# Mutating an antibody Fv against the MATH domain of At3g58340

A lysine on a surface loop of the target sits where the antibody's heavy and light chains meet, touching both. Beside it lies a patch of aromatic side chains interspersed with charged ones. The target is the MATH domain of the Arabidopsis thaliana MATH domain and coiled-coil domain-containing protein At3g58340. However plausible, the structures and binding effects described here are predictions, not measurements.

Target sequence: DKKFCWEIKNFSSLNSERCHSVPVVIGDCKWRLVAFPKGYKADYLSLYLEVADFKSLPSGWRRYVKFRACIVNQLSQELSVQQETQRWFDQNAPGWGFENMLLLTELNAKDGGFLVNGQVMIVAEV

Starting Fv: VH: QITLKESGPTLVKPTQTLTLTCTFSGFVFDDFGVGISWIRQPPGKALEWLALIRLFMPDHNNPSLKSRLTVTKDTSKNQVVLTMTNMDPVDTATYYCARSEYKDSFAYWGQGTLVTVSS VL: DIQMTQSPSSLSTSVGDRVTITCRASQGVRKFLAWYQQKPGKAPKLLIYEASKLQSGVASRFSGSGSGTDFTFTISSLQPEDVATYFCQQNLLYPFTFGQGTKLEIK

Co-folded model of the target and the binder:
């Protein structure tokens, strides 16, 4: 199973421009999620998958990945926001993702279901 | 010290394909937001952004160029390559590569290379 | 595409004078506005980013202000080496777009 969950606690209190999940070993690579909780430039949560240890991999390494990300609506699962992509990851592209994953106004909306008890929940399938 | 240099042909005939290489040093693609843009300037005219290529984030091309434009990278050679098909005299310009800083301002530029498209 | 309109298109003034150039975006770009200086035969040089932040190594006489659609670039006391063309650029939305420039001369 290549599915994992990232619970971002105290989301509204984050003061850094980006944050990372704990790496998950899949195959012989460490994978992690990277998020921009206040947005990169636009008013969206940005979310990326990266090979956390890509510099230590052998020259010429490649991984074909189907990456599906879900921002969980904790009040109604049918309102969760999902995006997916597929591509080769290699030394020229050790990361990929979604610049405009979910509008921050929707993510931070009171009783909107994405931010509950200070927590945002992200499920990734790699 | 960060440097960038454009190389390639300076004269191209209409309908031919232009290939320009940006060779850079003093940095690597190792963080989000850092990338290379191609930007051109027709003689006496405004700058026109062509493309942005990055390691960890999606690439972007100016939609006015549609499918004419391909940008690729080779991090082992510190190079980014611009390919532009079906050149026309209106494409005559100085072509620059520039490092895209975090959030996409351009602090470091190559010297530029003038490409003339004429029969 | 977001159009960037600069004013004035050219300006001739004296050493020591205060210079003001404006830039208007056709739609809001928040703070994602940069100012560049370009001398003939040279690549542009970044002076100001994020509307008001001074790039490292740039003289403190240069400044910028504004947000949204209306932006101002100022040289507090013009120096001879400031003769150049100045451009604004929005970098919020693709494609990134530049103003047509303001040519600055010393009379």
């Amino acid at each position: 199973d290549k599915k994992f969950c990232w619970e971002i606690k105290n989301f509204s209190s984050l003061n850094s421009e980006r944050c990372h999940s704990v790496p998950v070993v899949i195959g012989d690579c460490k994978w992690r999620l990277v998020a921009f909780p206040k947005g990169y430039k636009a008013d969206y949560l940005s979310l990326y998958l990266e090979v956390a240890d890509f510099k230590s991999l052998p020259s010429g390494w490649r991984r074909y990945v189907k990456f599906r990300a879900c921002i969980v609506n904790q009040l109604s699962q049918e309102l969760s926001v999902q995006q997916e992509t597929q591509r080769w990851f290699d030394q020229n592209a050790p990361g990929w993702g979604f610049e405009n994953m979910l509008l921050l106004t929707e993510l931070n909306a009171k009783d909107g279901g994405f931010l509950v008890n200070g927590q945002v929940m992200i499920v990734a399938e790699v | 010290q960060i440097t960038l240099k454009e190389s390639g042909p300076t004269l191209v005939k209409p309908t031919q394909t232009l290939t320009l290489t940006c060779t850079f040093s003093g940095f690597v693609f190792d963080d989000f937001g850092v990338g290379i843009s191609w930007i051109r300037q027709p003689p006496g005219k405004a700058l026109e952004w062509l493309a942005l290529i990055r390691l960890f984030m999606p690439d972007h091309n100016n939609p006015s160029l549609k499918s004419r434009l391909t940008v690729t990278k080779d991090t082992s050679k510190n190079q980014v390559v611009l390919t532009m098909t079906n050149m026309d005299p209106v494409d005559t310009a100085t072509y620059y590569c520039a490092r895209s800083e975090y959030k996409d301002s351009f602090a470091y530029w190559g010297q530029g290379t003038l490409v003339t498209v004429s029969s | 595409d977001i159009q960037m309109t600069q004013s004035p298109s050219s300006l001739s003034t004296s050493v020591g004078d205060r210079v003001t150039i404006t830039c208007r975006a056709s739609q809001g770009v928040r703070k994602f506005l940069a100012w560049y200086q370009q001398k003939p035969g040279k690549a542009p040089k970044l002076l100001i980013y994020e509307a008001s932040k001074l790039q490292s190594g740039v003289a403190s006489r240069f400044s910028g202000s504004g947000s949204g659609t209306d932006f101002t670039f100022t040289i507090s006391s013009l120096q001879p080496e400031d003769v150049a063309t100045y451009f604004c650029q929005q970098n919020l939305l693709y494609p990134f777009t530049f103003g047509q420039g303001t040519k600055l001369e010393i009379k």

Binder residues carry the prefix H: (heavy chain) or L: (light chain), and target residues carry none. Numbering is sequential along each chain. Each mutant is made from and compared with the parent, the best design so far.

In the starting model, CDR-H3 and the light chain surround that lysine, K41. CDR-H1 lies against V34, F36, Y48 and E50 on the target's strands, CDR-H2 reaches P94, W96 and E99, and the heavy-chain framework meets N92.

## Mutant 1

With H:F32I, H:D59L and L:L92K, the Fv is expected to be a weaker binder. In the parent, H:F32 rests on V34, F36, Y48 and E50, H:D59 grazes W96, and L:L92 lies against K41. The mutant cannot be placed reliably on the target, so its contacts offer no explanation. The starting design remains the parent.

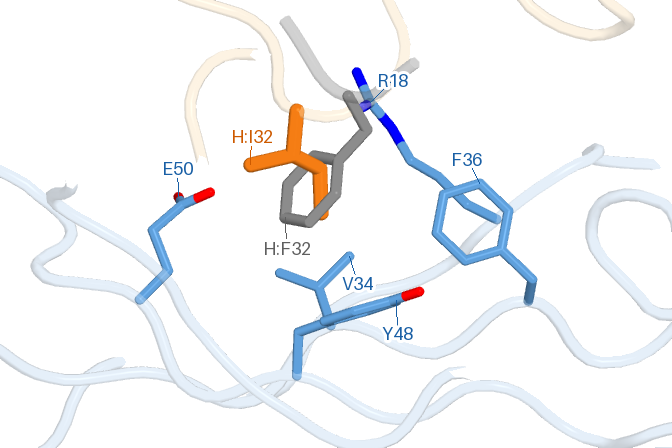
H:F32I beside R18, V34, F36, Y48 and E50, with the old side chain in gray, the new one in orange and target residues in blue. Dashes in these pictures mark polar contacts in a single prediction; the text counts only contacts that most of the models share.

## Mutant 2

Combining H:F56K, H:K103Y and L:R30K is expected to give a much stronger binder. In CDR-H2, H:K56 keeps the phenylalanine's contacts with F54 and P94, adds G95, forms a salt bridge with E50 and makes a backbone-to-backbone hydrogen bond with W96. Lysine plausibly suits this spot because its hydrocarbon stem can pack while its tip reaches the acid.

H:Y103 stays against Y40 and K41 but loses the E17 salt bridge and the backbone hydrogen bond to Y40. L:K30 still pairs with D43 but no longer bonds to the K41 backbone. The individual contributions are unresolved, and all three mutations are carried forward.

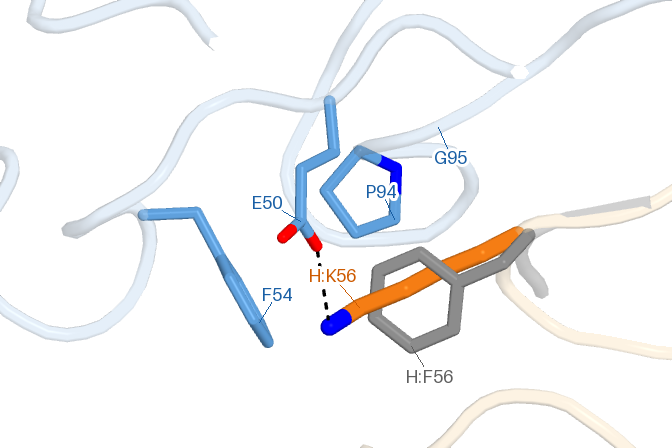
H:F56K with E50, F54, P94 and G95.

## Mutant 3

The mutant carrying H:F32I, H:G33E and H:M57R is expected to be a weaker binder and is set aside. H:I32 keeps most of the phenylalanine's contacts but misses E50. Where glycine only brushes Y40, H:E33 meets F36 and forms a salt bridge with R18. H:R57 retains Y48 but leaves Y40. With gains and losses mixed, no single mutation can be blamed.

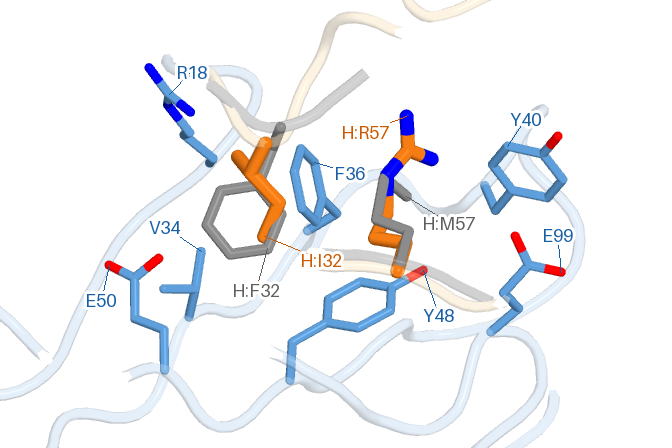
H:F32I and H:M57R among R18, V34, F36, Y40, Y48, E50 and E99.

## Mutant 4

L:L92Q alone is expected to bind about as well as the parent. This CDR-L3 position trades packing against K41 for a hydrogen bond to its backbone, while H:R54 exchanges its E99 salt bridge for a hydrogen bond to Y40. The trades appear to balance, and the parent keeps its leucine.

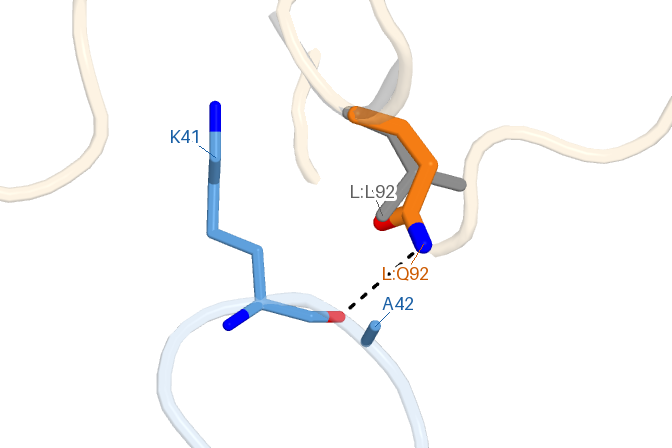
L:L92Q next to K41 and A42.

## Mutant 5

Together, H:L55Y, H:K56S and L:L92Y are expected to make a much weaker binder. No dependable pose emerges. Serine is uncharged and cannot reproduce the salt bridge from H:K56 to E50, and the tyrosines may crowd the places where H:L55 meets F54, N92 and P94 and L:L92 meets K41. None of the mutations is kept.

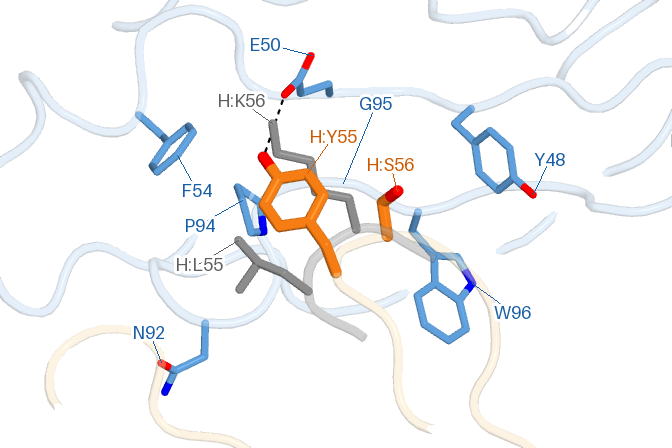
H:L55Y and H:K56S with Y48, E50, F54, N92, P94, G95 and W96.

## Mutant 6

For H:K56N, H:H60R and L:Y94R, the expectation is a much weaker binder. In the parent, H:K56 pairs with E50, H:H60 hydrogen-bonds to E99 and L:Y94 only just reaches E99. Losing the charge at H:56 is a possible cause, but the mutant's placement is uncertain and either arginine could contribute. The parent stands.

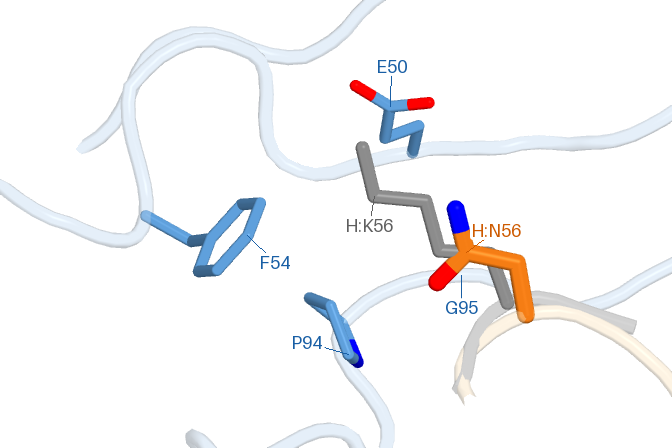
H:K56N beside E50, F54, P94 and G95.

## Mutant 7

An Fv bearing H:F32A, H:H60R and L:L92Y is expected to be a much weaker binder and is not retained. Alanine removes the ring that covers R18, V34, F36, Y48 and E50, while the other mutations replace partners of E99 and K41. Lost packing seems a likely cost, though the modelled complex is too uncertain to show it.

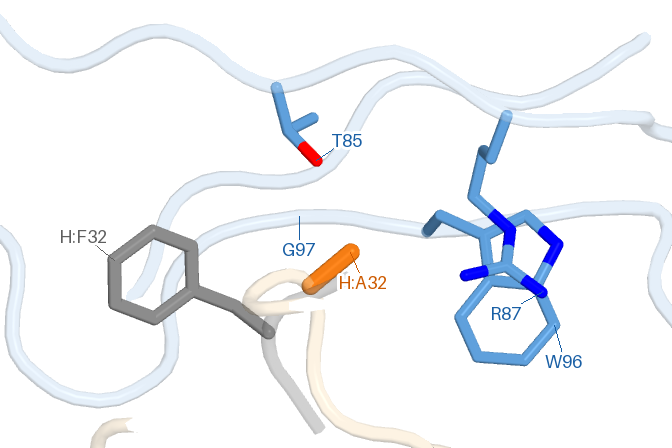
H:F32A with T85, R87, W96 and G97, the parent superposed on the mutant's pose.

## Mutant 8

Introducing H:L55H, H:Y103L and L:Y94Q is expected to yield a much weaker binder. The parent sets H:L55 against F54, N92 and P94, and H:Y103 against Y40 and K41, whereas L:Y94 hardly meets the target. A more polar H:55 or a nonaromatic H:103 might fit less well, but without a trustworthy pose the cause stays open. The parent is unchanged.

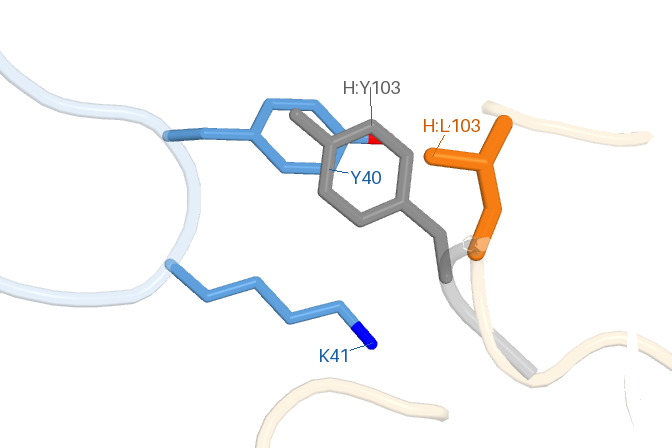
H:Y103L with Y40 and K41, the parent overlaid on the mutant's pose.

## Mutant 9

The single mutant H:D104L is expected to be a much weaker binder. In CDR-H3, H:D104 forms a salt bridge with K41, whereas leucine merely rests against it. The hydrogen bond from H:Y102 to E17 and the contact of H:Y103 with Y40 also disappear, and gains elsewhere do not compensate. A lysine so enclosed by the antibody probably needs a countercharge to offset the water it gives up. The aspartate stays.

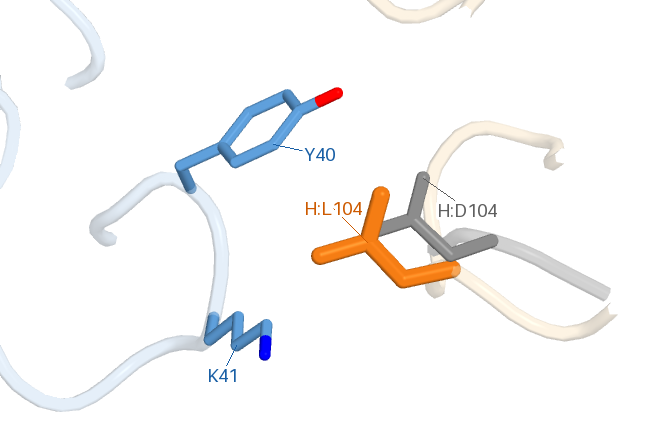
H:D104L beside Y40 and K41.

## Mutant 10

With H:G33E, H:M57R and H:A107D, the design is expected to be a stronger binder. Replacing a glycine that scarcely reaches the target, H:E33 forms a salt bridge with R18, although it also comes close to the like-charged E17. H:R57 preserves methionine's packing against Y40 and Y48, and H:107 makes no lasting contact before or after. The new ion pair may help, but its effect is not isolated.

All three mutations enter the parent. Two also occur in mutant 3, suggesting that H:F32I hurts there, that H:A107D helps here, or both.

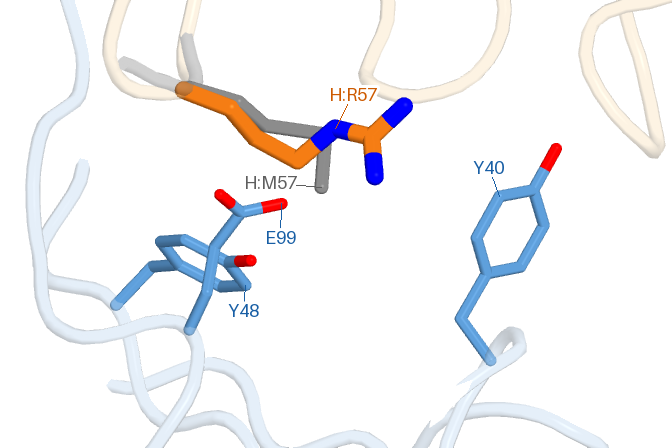
H:M57R with Y40, Y48 and E99.

## Mutant 11

On its own, H:F32I is expected to produce a weaker binder. Isoleucine keeps V34, F36 and Y48 and picks up R18, but loses E50. Elsewhere, H:D30 leaves K55, and H:K73 and H:T75 lose contacts with N92. The shorter, branched side chain apparently cannot span this patch as the flat ring does, which may also account for mutant 3. Phenylalanine is retained.

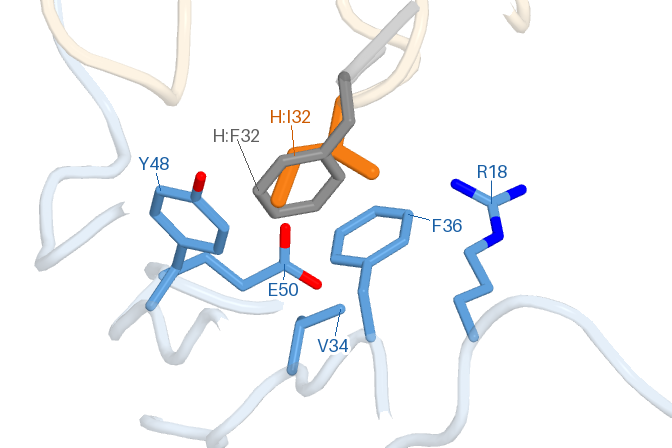
H:F32I among R18, V34, F36, Y48 and E50.

## Mutant 12

H:F32I, H:R54N and H:K56M give what is expected to be a much weaker binder. H:I32 loses V34 and E50, and H:N54 loses the E99 salt bridge without finding another partner. H:M56 lies against E50, P94 and G95, but the salt bridge, the F54 contact and the W96 backbone bond are gone. The decline exceeds that of H:F32I alone, suggesting that one or both of these CDR-H2 charges matter. The mutant is discarded.

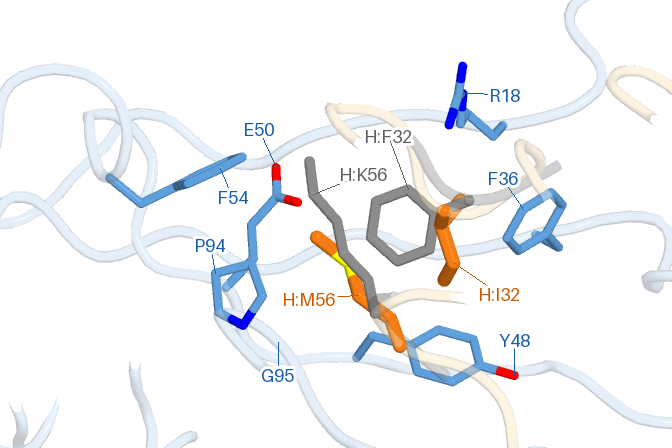
H:K56M and H:F32I with R18, F36, Y48, E50, F54, P94 and G95.

## Mutant 13

The H:L55S mutant is expected to be a weaker binder. Leucine lies against N92 and P94, while serine only skims the stretch from N92 to G95. H:K73 and H:T75 also lose contacts with N92. Leucine's nonpolar bulk probably helps seat this target loop against CDR-H2 and the framework, and it stays in the parent.

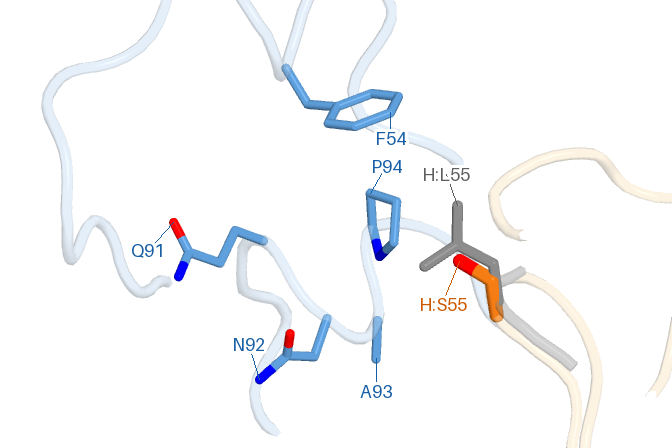
H:L55S near F54, Q91, N92, A93 and P94.

## Mutant 14

After H:Y102K, the Fv is expected to be a stronger binder. The CDR-H3 tyrosine rests on Y40, whereas lysine forms a salt bridge with E17. H:E33 now packs against Y40 and H:R57 hydrogen-bonds to Y48, though H:F32 loses F36. A positive charge plausibly helps because E17 lies close to H:E33 and, since H:K103Y, lacks its original lysine partner. This mutant becomes the parent.

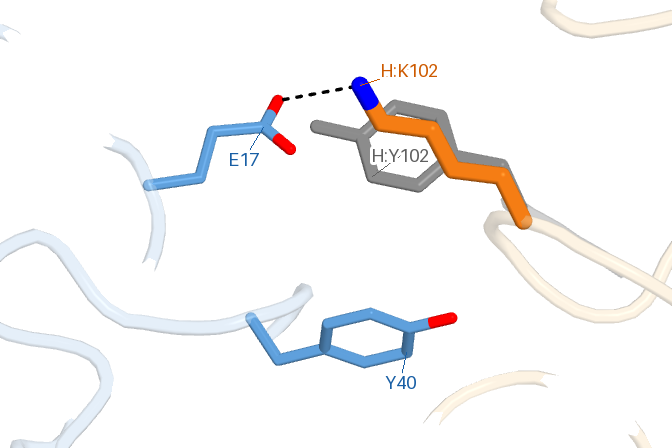
H:Y102K with E17 and Y40.

## Mutant 15

The combination of H:F32I, H:H60K and L:N91H is expected to be a much weaker binder. H:I32 gains F36 but again loses E50. H:K60 replaces histidine's hydrogen bond and packing at E99 with a salt bridge, while H:R57 loses its own bridge to E99 and its bond to Y48. L:H91 keeps the backbone hydrogen bond to K41. Competition for E99 may add to the cost of isoleucine, but the contacts do not clearly explain so large a drop. Nothing is carried forward.

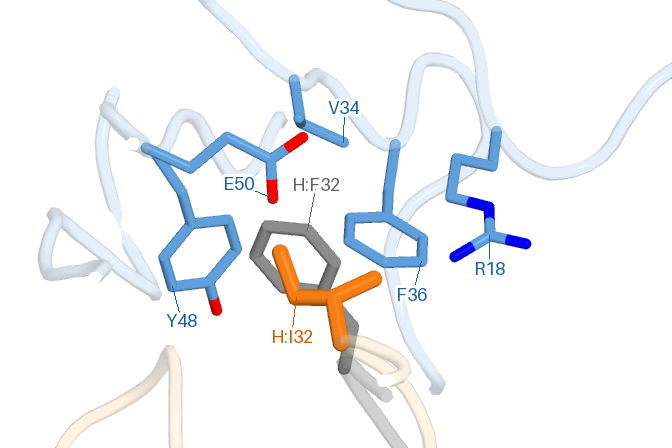
H:F32I alongside R18, V34, F36, Y48 and E50.

## Mutant 16

From H:E33I, H:D59A and L:N91Q, a much weaker binder is expected. In the parent, H:E33 pairs with R18 and hydrogen-bonds to Y40, H:D59 brushes W96, and the L:N91 backbone bonds to K41. Isoleucine cannot supply the ion pair, but no reliable complex is available to separate the three effects. The parent is kept.

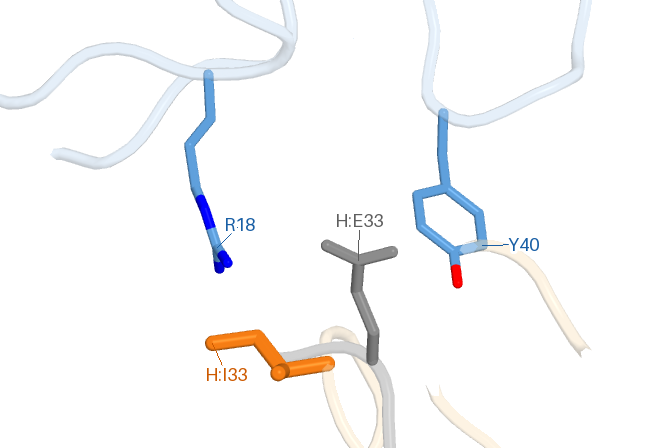
H:E33I beside R18 and Y40.

## Mutant 17

Carrying H:D59F, L:K30M and L:L92D, the Fv is expected to be a much weaker binder. Methionine removes the charge that pairs with D43, aspartate replaces a leucine lying against K41, and phenylalanine adds bulk near W96. The more negative light chain might be repelled by D43, though the pose is too doubtful to tell. These mutations are dropped.

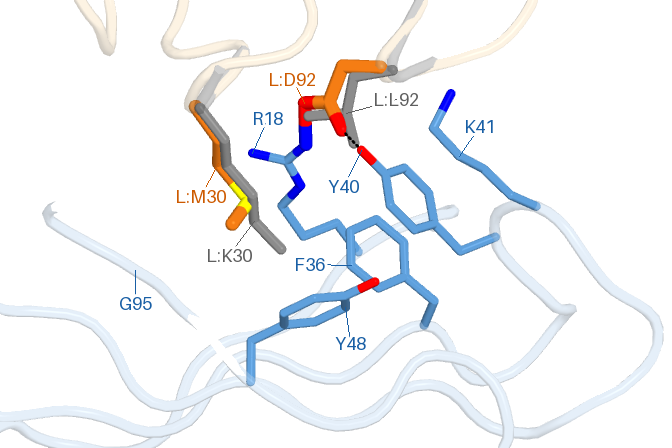
L:K30M and L:L92D with R18, F36, Y40, K41, Y48 and G95, the parent superposed on the mutant's pose.

## The best design

Mutant 14 is the best design overall and is expected to be a much stronger binder than the starting Fv, with a confidently modelled interface. It carries H:G33E, H:F56K, H:M57R, H:Y102K, H:K103Y, H:A107D and L:R30K.

Final Fv: VH: QITLKESGPTLVKPTQTLTLTCTFSGFVFDDFEVGISWIRQPPGKALEWLALIRLKRPDHNNPSLKSRLTVTKDTSKNQVVLTMTNMDPVDTATYYCARSEKYDSFDYWGQGTLVTVSS VL: DIQMTQSPSSLSTSVGDRVTITCRASQGVKKFLAWYQQKPGKAPKLLIYEASKLQSGVASRFSGSGSGTDFTFTISSLQPEDVATYFCQQNLLYPFTFGQGTKLEIK

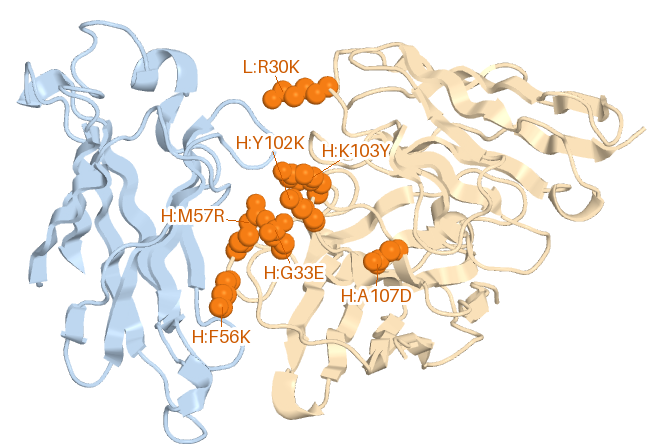
The whole final complex, with the target in pale blue, the binder in pale orange and side chains that differ from the start as orange spheres.

## What this target wants from a binder

The predictions favor complementary charges arranged around well-fitted nonpolar contacts. Single mutations give the clearest evidence, supporting aspartate at H:104 for K41, lysine at H:102 for E17, phenylalanine at H:32 across V34, Y48 and E50, and leucine at H:55 against N92 and P94.

Combined mutations give less direct support to lysine at H:56 for E50, glutamate at H:33 for R18, arginines at H:54 and H:57 near E99, and a positive side chain at L:30 for D43. The favored design also keeps H:H60 on E99, H:Y103 against Y40 and K41, and the framework residues H:K73 and H:T75 on N92. At L:92, leucine and glutamine are predicted to serve about equally.

The predictions argue against shrinking H:F32 or H:L55, and against replacing a salt-bridging residue with an aliphatic one, most clearly at H:104, where packing against K41 does not make up for the lost charge.